# Refining a minibinder against the transcriptional regulator ImmR

The target is ImmR, a helix-turn-helix transcriptional regulator from Coriobacteriaceae: MNNQSLGTMIRALRTERGMTQLDLARQMGVTDKAVSNWERDLSIPDVSSLPRLAGLLGVSVEELLQAKGIAREGGRGRRPQGA

The starting design is a 94-residue minibinder: EEEEEEEEEEEEEEEEEEELTVEKVLRMMKKNFEKIKKESKTVEQFEELYNLLIKIYANTFLNNLGIDEEEFLEYIRDLDEEYAEYMAKKLKKQ

Predicted starting complex, target first:
């Protein structure tokens, strides 16, 4: 289990892909305010929207929720710390 | 009084800027649970969405509220029981 919130993961992945909050909002069919609220952990996306959100961010749902095995290239191959 | 919410509409961001609380998160979770009951067309789809619901909210409890998974499961025990009863009924009808 990681210590990253869903909102933190959304922001990181969106930014890595060069998307604005508005870009993501348009593709999700919500307002940019809703995306901002998700990223700030002030609200939670509908569970039924999660697969689409993960797909737009280029990851699996499991990766989005940090269930392990996230391959990252944003900062130069962030590696799991291991045990 | 579930739908008496504040004067505005759903998703009013002003009041949503306050920190998440256990009570608030549980309310969001129950709302989402009722939604997937209505939206799901098959037992399999409902089960998949419920598992996702649990994963999302376990993440929220841990990372935003500092509540570990064992305690989280206690908070949602009634919901999980309702889920199990609903699933049992759906499987009988099939």
């Amino acid at each position: 289990m990681n210590n990253q919130s869903l909102g933190t993961m959304i922001r990181a992945l969106r930014t890595e892909r060069g998307m604005t909050q508005l870009d993501l909002a348009r593709q999700m069919g919500v307002t940019d305010k809703a995306v901002s609220n998700w990223e700030r952990d002030l609200s939670i996306p509908d569970v039924s929207s999660l697969p689409r959100l993960a797909g737009l961010l280029g990851v699996s749902v499991e990766e989005l929720l940090q269930a392990k095995g996230i391959a990252r290239e944003g900062g130069r191959g962030r590696r799991p710390q291991g045990a | 009084e579930e739908e008496e919410e504040e004067e505005e509409e759903e998703e009013e961001e002003e009041e949503e800027e306050e920190e998440l609380t256990v009570e608030k998160v549980l309310r969001m979770m129950k709302k989402n649970f009722e939604k997937i009951k209505k939206e799901s067309k098959t037992v399999e789809q409902f089960e998949e969405l419920y598992n996702l619901l649990i994963k999302i909210y376990a993440n929220t409890f841990l990372n935003n509220l500092g509540i570990d998974e064992e305690e989280f499961l206690e908070y949602i025990r009634d919901l999980d029981e309702e889920y199990a009863e609903y699933m049992a009924k759906k499987l009988k009808k099939q």

The site combines two stretches of target loop, N3 to S5 and D41 to D46, with helical residues including V47, L50, P51 and L65. The binder meets it mainly through helices 2 and 3 and the loop before helix 2. All structures and binding outcomes here are computed, not measured.

Each design is built from, and compared with, the best one so far, called the working design.

## Design 1: L20M and V64 in place of N64

With L20M and N64V, predicted binding is improved. In the binder's loop, M20 keeps leucine's contacts with target D41 and L42 and also reaches I44. On helix 3, V64 still rests against D41 but gives up asparagine's hydrogen bond to it. Binder K24 gains a hydrogen bond to the target's L42 backbone. Wider nonpolar contact may outweigh the lost bond, though neither substitution is tested alone. Both enter the working design.

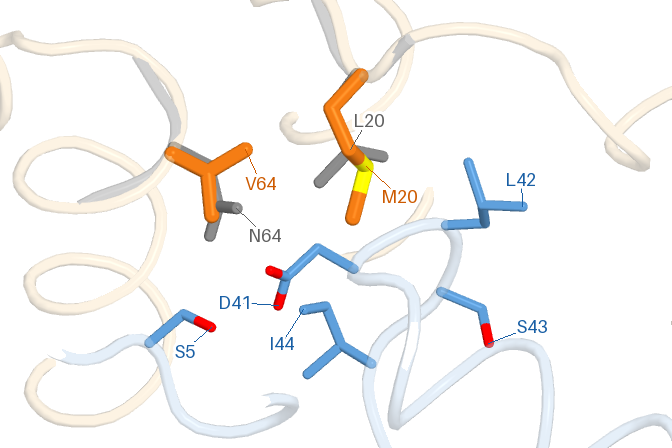
L20M and N64V near target D41, L42 and I44, with old side chains gray, new ones orange and target residues blue. Here and below, any dashes link polar atoms that lie close in one sampled model; the text counts only contacts that most of the models share.

## Design 2: E39F, L52M and K55R

The combination E39F, L52M and K55R is expected to hurt. On helix 2, E39 hydrogen-bonds to target S48, whereas phenylalanine finds no steady partner. On helix 3, M52 sits more fully against target V47, L50, P51 and V61, and R55, like lysine, only grazes L65. The lost hydrogen bond may cost more than the extra packing returns. None is kept.

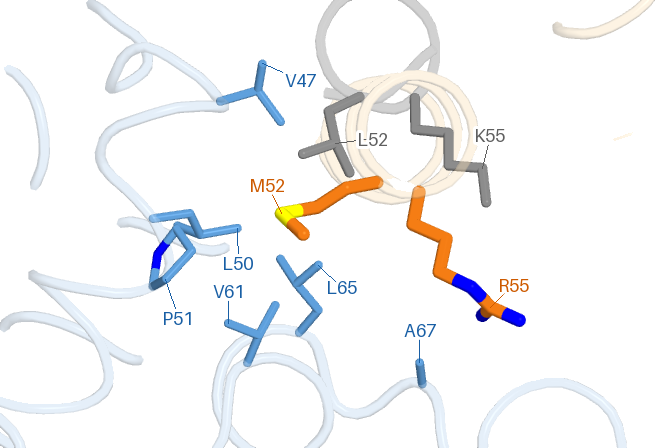
L52M and K55R beside target V47, L50, P51, V61 and L65.

## Design 3: L53M, K55A and M87K

Together, L53M, K55A and M87K give a predicted gain. M53 lies against target V47 as leucine did, A55 stays marginal at L65, and position 87 on helix 4 has no steady target contact either way. Nearby, binder L52 picks up target L50, while binder N32 loses contact with D46. These small shifts do not clearly explain the gain. All three substitutions are carried forward.

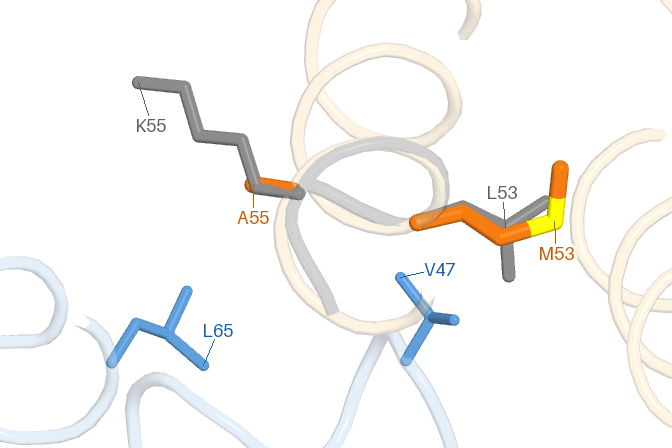
L53M and K55A with target V47 and L65.

## Design 4: N63L

N63L is expected to be a weaker binder. On helix 3, N63 fits against target N3, Q4 and S5 and hydrogen-bonds to the Q4 backbone. Leucine is similar in size and touches the same residues, but its side chain cannot make that bond, which probably explains the loss. N63 stays.

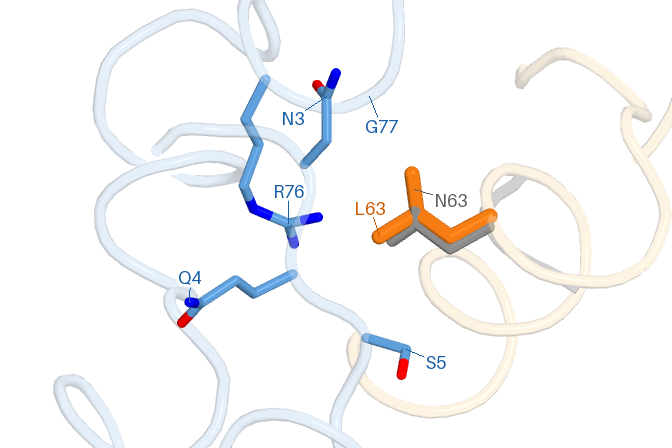
N63L beside target N3, Q4 and S5, with the old binder laid onto the new pose.

## Design 5: E11H, M28R and N59Q

Predicted binding is reduced by E11H, M28R and N59Q. Position 11 on helix 1 has no steady target contact. On helix 2, R28 gives up methionine's contact with target S43 but adds a salt bridge to D46 and a hydrogen bond to the I44 backbone. On helix 3, N59 bonds to the backbones of target L6 and L65, and the longer glutamine keeps only the L65 bond. New polar contacts may not repay the cost of drawing a charge out of water. The set is dropped.

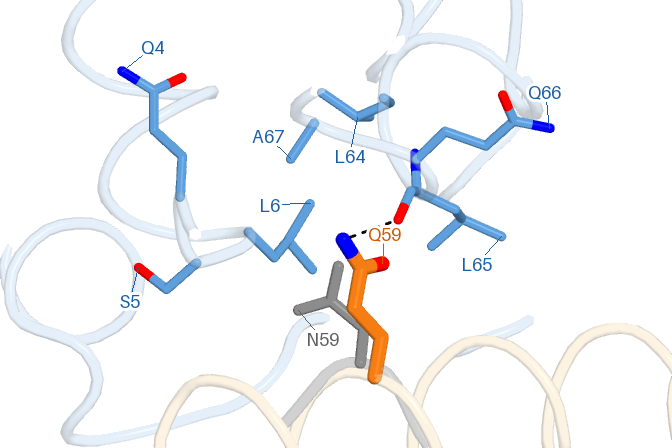
N59Q near target L6 and L65.

## Design 6: M53T and N63D

M53T with N63D brings a large predicted loss, and the binder shifts on the target. The shorter T53 still meets target V47, but D63 only brushes Q4 and K68. Aspartate resembles asparagine in shape, yet it is charged and cannot donate a side-chain hydrogen bond, so the loss of the Q4 backbone bond may contribute. Neither is adopted.

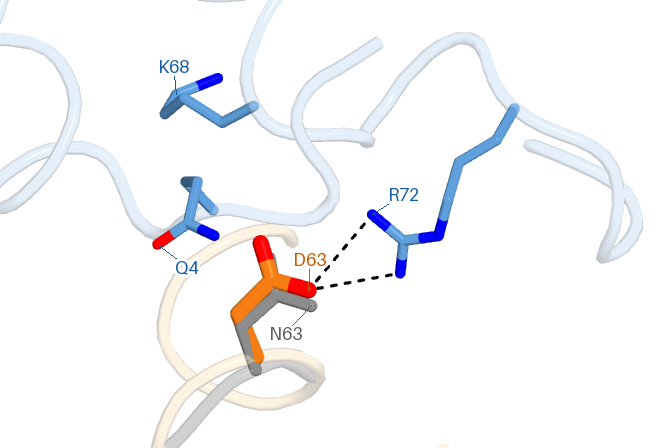
N63D with target Q4 and K68, the old binder laid onto the new pose.

## Design 7: Y57R and N63S

The design with Y57R and N63S is expected to be a much weaker binder. It cannot be placed reliably on the target, so its contacts are unknown. Arginine puts a charge where helix 3's Y57 covered target I44, and serine may be too short to bond to Q4 as N63 did. Either could be responsible, and both are discarded.

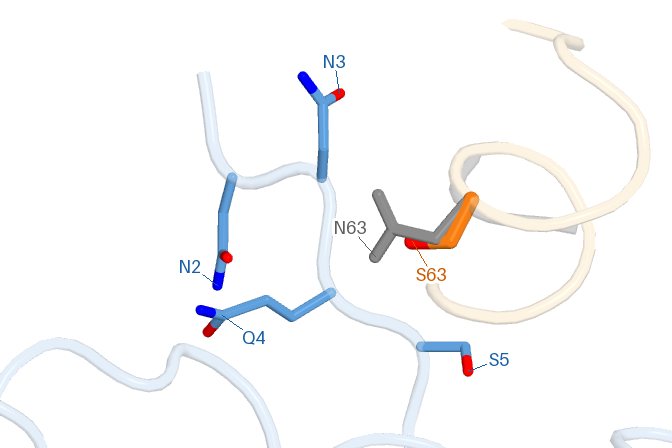
N63S near target N3, Q4 and S5, with the variant laid onto the working design's pose.

## Design 8: M20Q

M20Q is expected to hurt. Methionine spans target D41, L42, S43 and I44. Glutamine adds hydrogen bonds to the D41 and L42 backbones but loses S43 and I44, and binder K24 no longer bonds to L42. Nonpolar reach toward I44 appears more useful here than the new bonds, so M20 remains.

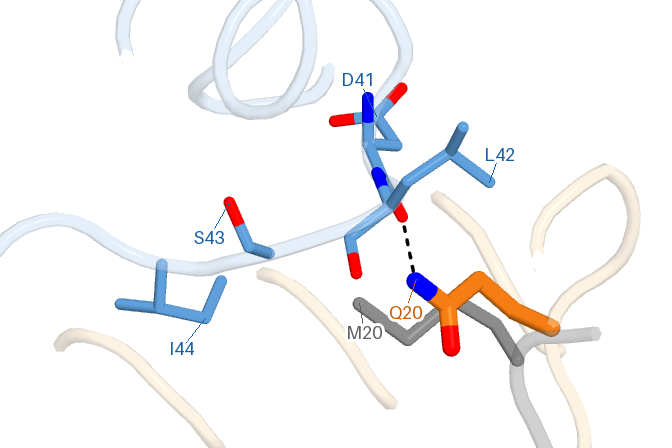
M20Q along the target loop from D41 to I44.

## Design 9: N59M and N63D

Pairing N59M with N63D gives a predicted loss. M59 exchanges hydrogen bonds to the target's L6 and L65 backbones for packing against L65, and D63 makes only glancing contact with Q4 and S5. Binder M28, L52 and I56 also lose their respective contacts with target I44, P51 and V47, suggesting a looser fit overall. The working design stands.

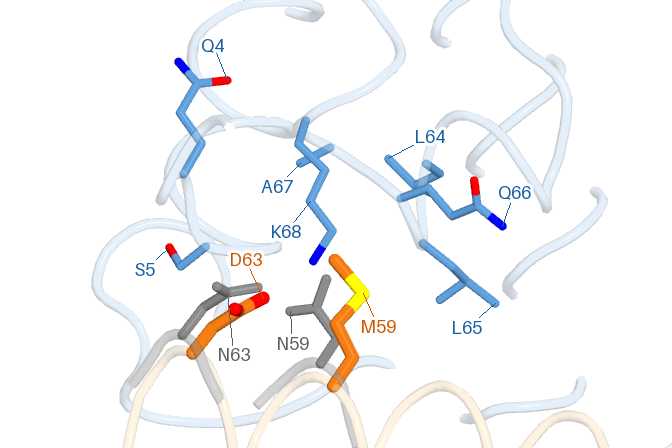
N59M and N63D near target Q4, S5 and L65.

## Design 10: L52P

With L52P, predicted binding is reduced. Leucine covers target V47, L50 and P51, while proline reaches only V47, and the binding pose moves. Proline lacks the backbone NH that a helix relies on, so it may distort helix 3 as well as shrink the contact. L52 is retained.

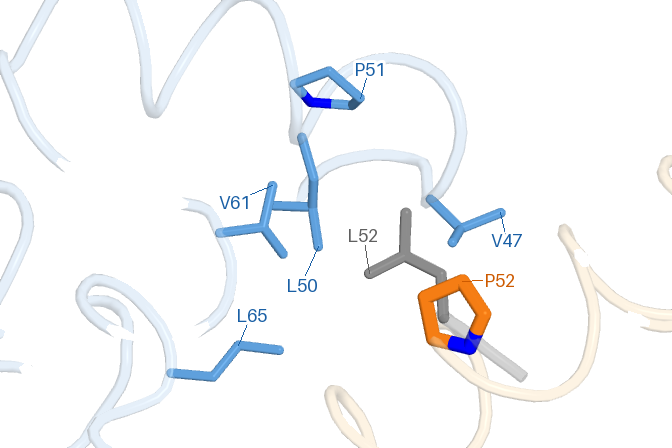
L52P facing target V47, L50 and P51.

## Design 11: E17D and N59I

E17D plus N59I is expected to be a weaker binder. In the binder's loop, E17 skims target N37 and L42, and aspartate skims only L42. I59 leans against target L65 without asparagine's hydrogen bonds, and binder L52 loses P51. The changes around helix 3 seem the likelier cause, since position 17 contributes so little contact. Neither is kept.

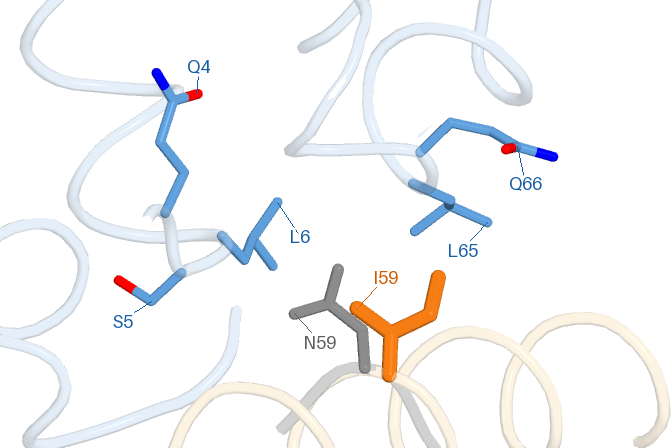
N59I near target L6 and L65.

## Design 12: I56V and N59M

Predicted binding is essentially unchanged by I56V and N59M. On helix 3, the smaller V56 keeps target L50 and L65 but loses V47. M59 again forms no hydrogen bonds, but now lies against target S5 and L6 as well as L65. Broad packing may therefore substitute for N59's bonds, which also points toward N63D as the trouble in design 9. The working design stays as it is.

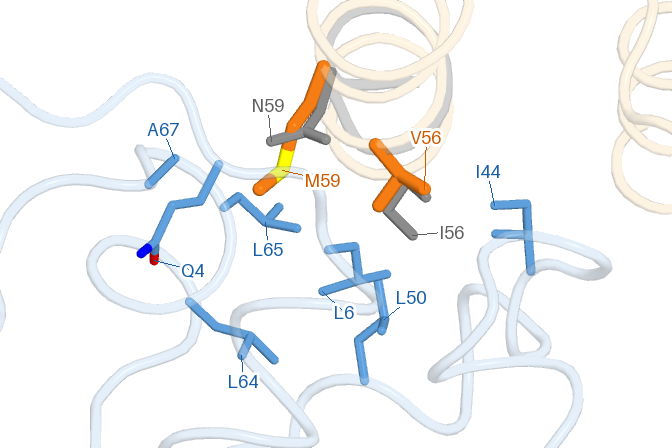
N59M and I56V among target L6, L50 and L65.

## Design 13: N32Y and N59S

N32Y and N59S are expected to hurt considerably. On helix 2, N32 hydrogen-bonds to the target's V47 backbone, whereas tyrosine rests against D46 and V47 without that bond. S59 loses its bonds to target L6 and L65 and is too small to offer much packing instead. Losing backbone bonds at both positions plausibly explains the size of the drop. The pair is set aside.

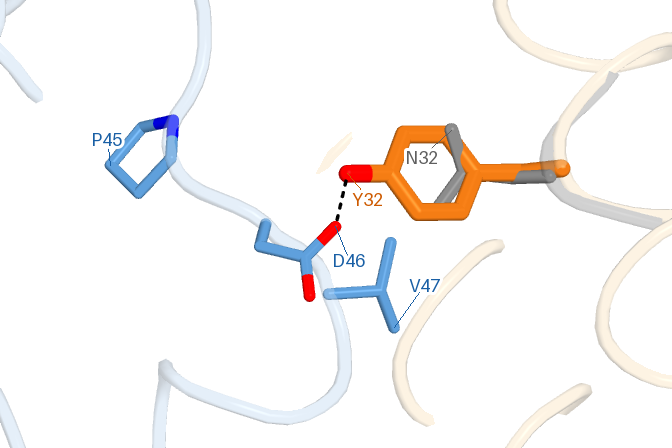
N32Y beside target D46 and V47, with the old binder laid onto the new pose.

## Design 14: L49E, I56T and Y57R

L49E, I56T and Y57R produce a large predicted loss, with no dependable placement on the target. In the working design, binder L49 meets target S48, I56 meets V47, L50 and L65, and Y57 meets I44. Making all three more polar probably undermines the hydrophobic face of helix 3. Y57R also appears in design 7, making it a suspect, though it is never isolated. None is carried forward.

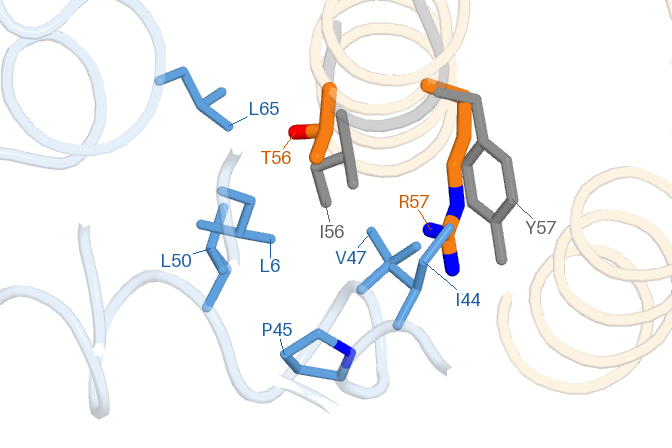
I56T and Y57R near target I44, V47, L50 and L65, with the variant laid onto the working design's pose.

## Design 15: M28F, L49V and L52R

The design carrying M28F, L49V and L52R is expected to be a weaker binder. F28 keeps target S43 but loses I44, and V49 gives up S48 for a faint touch on V47. R52 loses target P51 and brings a charge to nonpolar V47 and L50. Each gives up some packing, so the cost may be shared. All are dropped.

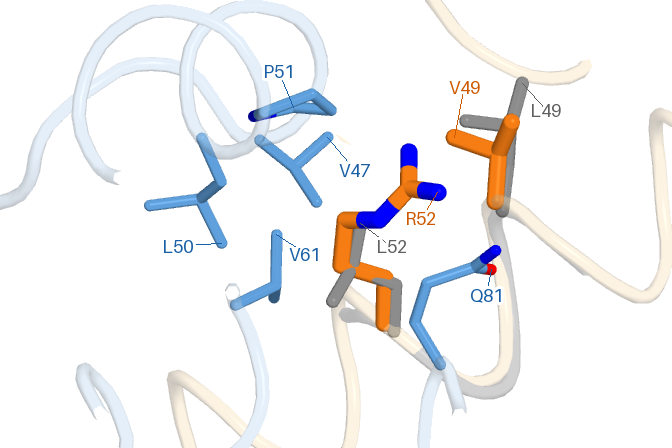
L52R and L49V near target V47, L50 and P51, with the old binder laid onto the new pose.

## Design 16: N32Q

N32Q is expected to help. Glutamine preserves the hydrogen bond to the target's V47 backbone, and it also touches and hydrogen-bonds to D46. Binder I36 now meets V47 too. One extra methylene apparently lets the amide gain a partner without surrendering the old one, unlike the tyrosine in design 13. Q32 joins the working design.

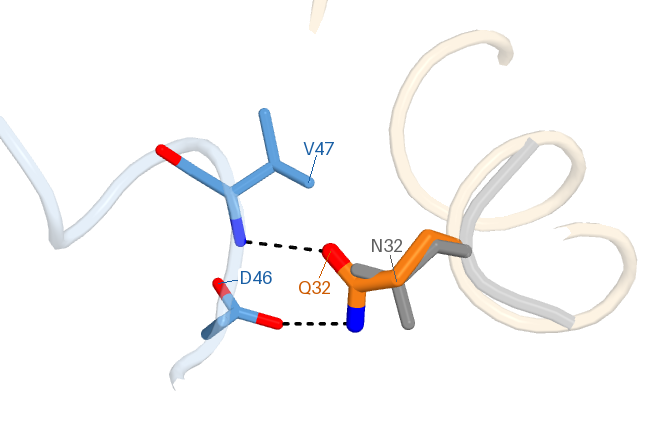
N32Q with target D46 and V47, the old binder laid onto the new pose.

## Design 17: L49M and E69D

L49M and E69D leave predicted binding about the same. M49 trades leucine's packing against target S48 for light contact with V47 and S48. On helix 4, D69 loses glutamate's fleeting contact with target G69. Binder N59 gains packing against L65, while binder I36 loses V47 and E39 loses its bond to S48. The small net effect suggests these contacts are minor or offset one another. Neither substitution is kept.

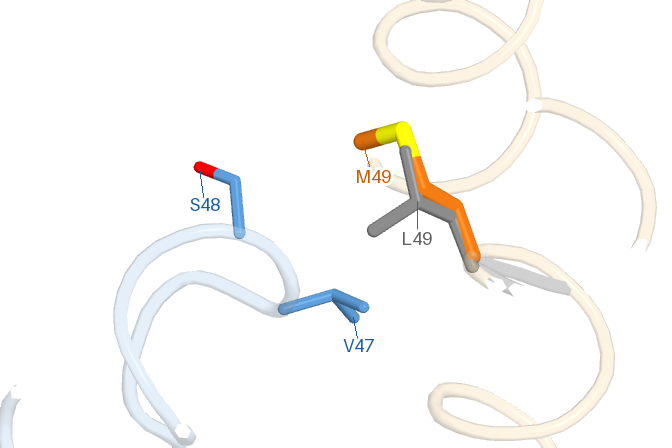
L49M beside target V47 and S48.

## The final design

Design 16 is the best overall, carrying L20M, N32Q, L53M, K55A, N64V and M87K. It is expected to be a much stronger binder than the starting design, and its interface is modelled with confidence.

Its sequence is: EEEEEEEEEEEEEEEEEEEMTVEKVLRMMKKQFEKIKKESKTVEQFEELYNLMIAIYANTFLNVLGIDEEEFLEYIRDLDEEYAEYKAKKLKKQ

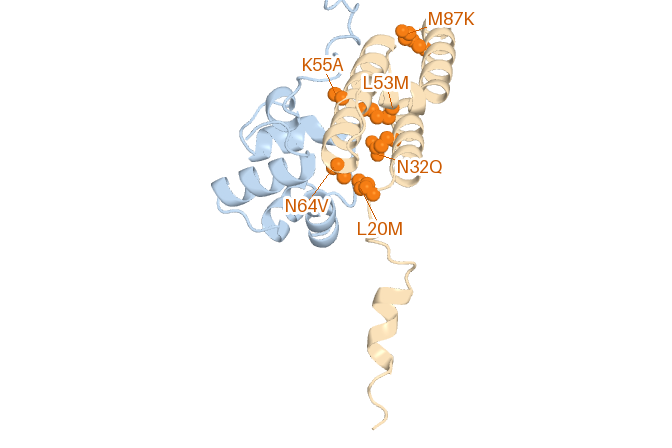
The final complex, with the target pale blue, the binder pale orange and side chains that differ from the start as orange spheres.

## What this target wants from a binder

The predictions favor a hydrophobic face on helix 3, with binder L52, M53 and I56 covering the target's V47, L50, P51 and L65, and Y57 and T60 against I44. Flexible methionines at binder positions 20 and 28 extend that cover along the target loop around I44.

Around this face, they favor neutral amides that reach the target's backbone: glutamine at 32 for V47 and the neighboring D46 side chain, and asparagine at 63 for Q4. Position 59 suits asparagine, bonding to L6 and L65, although methionine is tolerated alongside V56. Binder K24 adds a bond to the target's L42 backbone, and K35 a salt bridge to D46.

The predictions argue against proline at 52, glutamine at 20 and replacing N63. They also disfavor charges on the hydrophobic face, though that evidence comes from combined substitutions. An added hydrogen bond looks most useful when the existing packing and bonds survive it.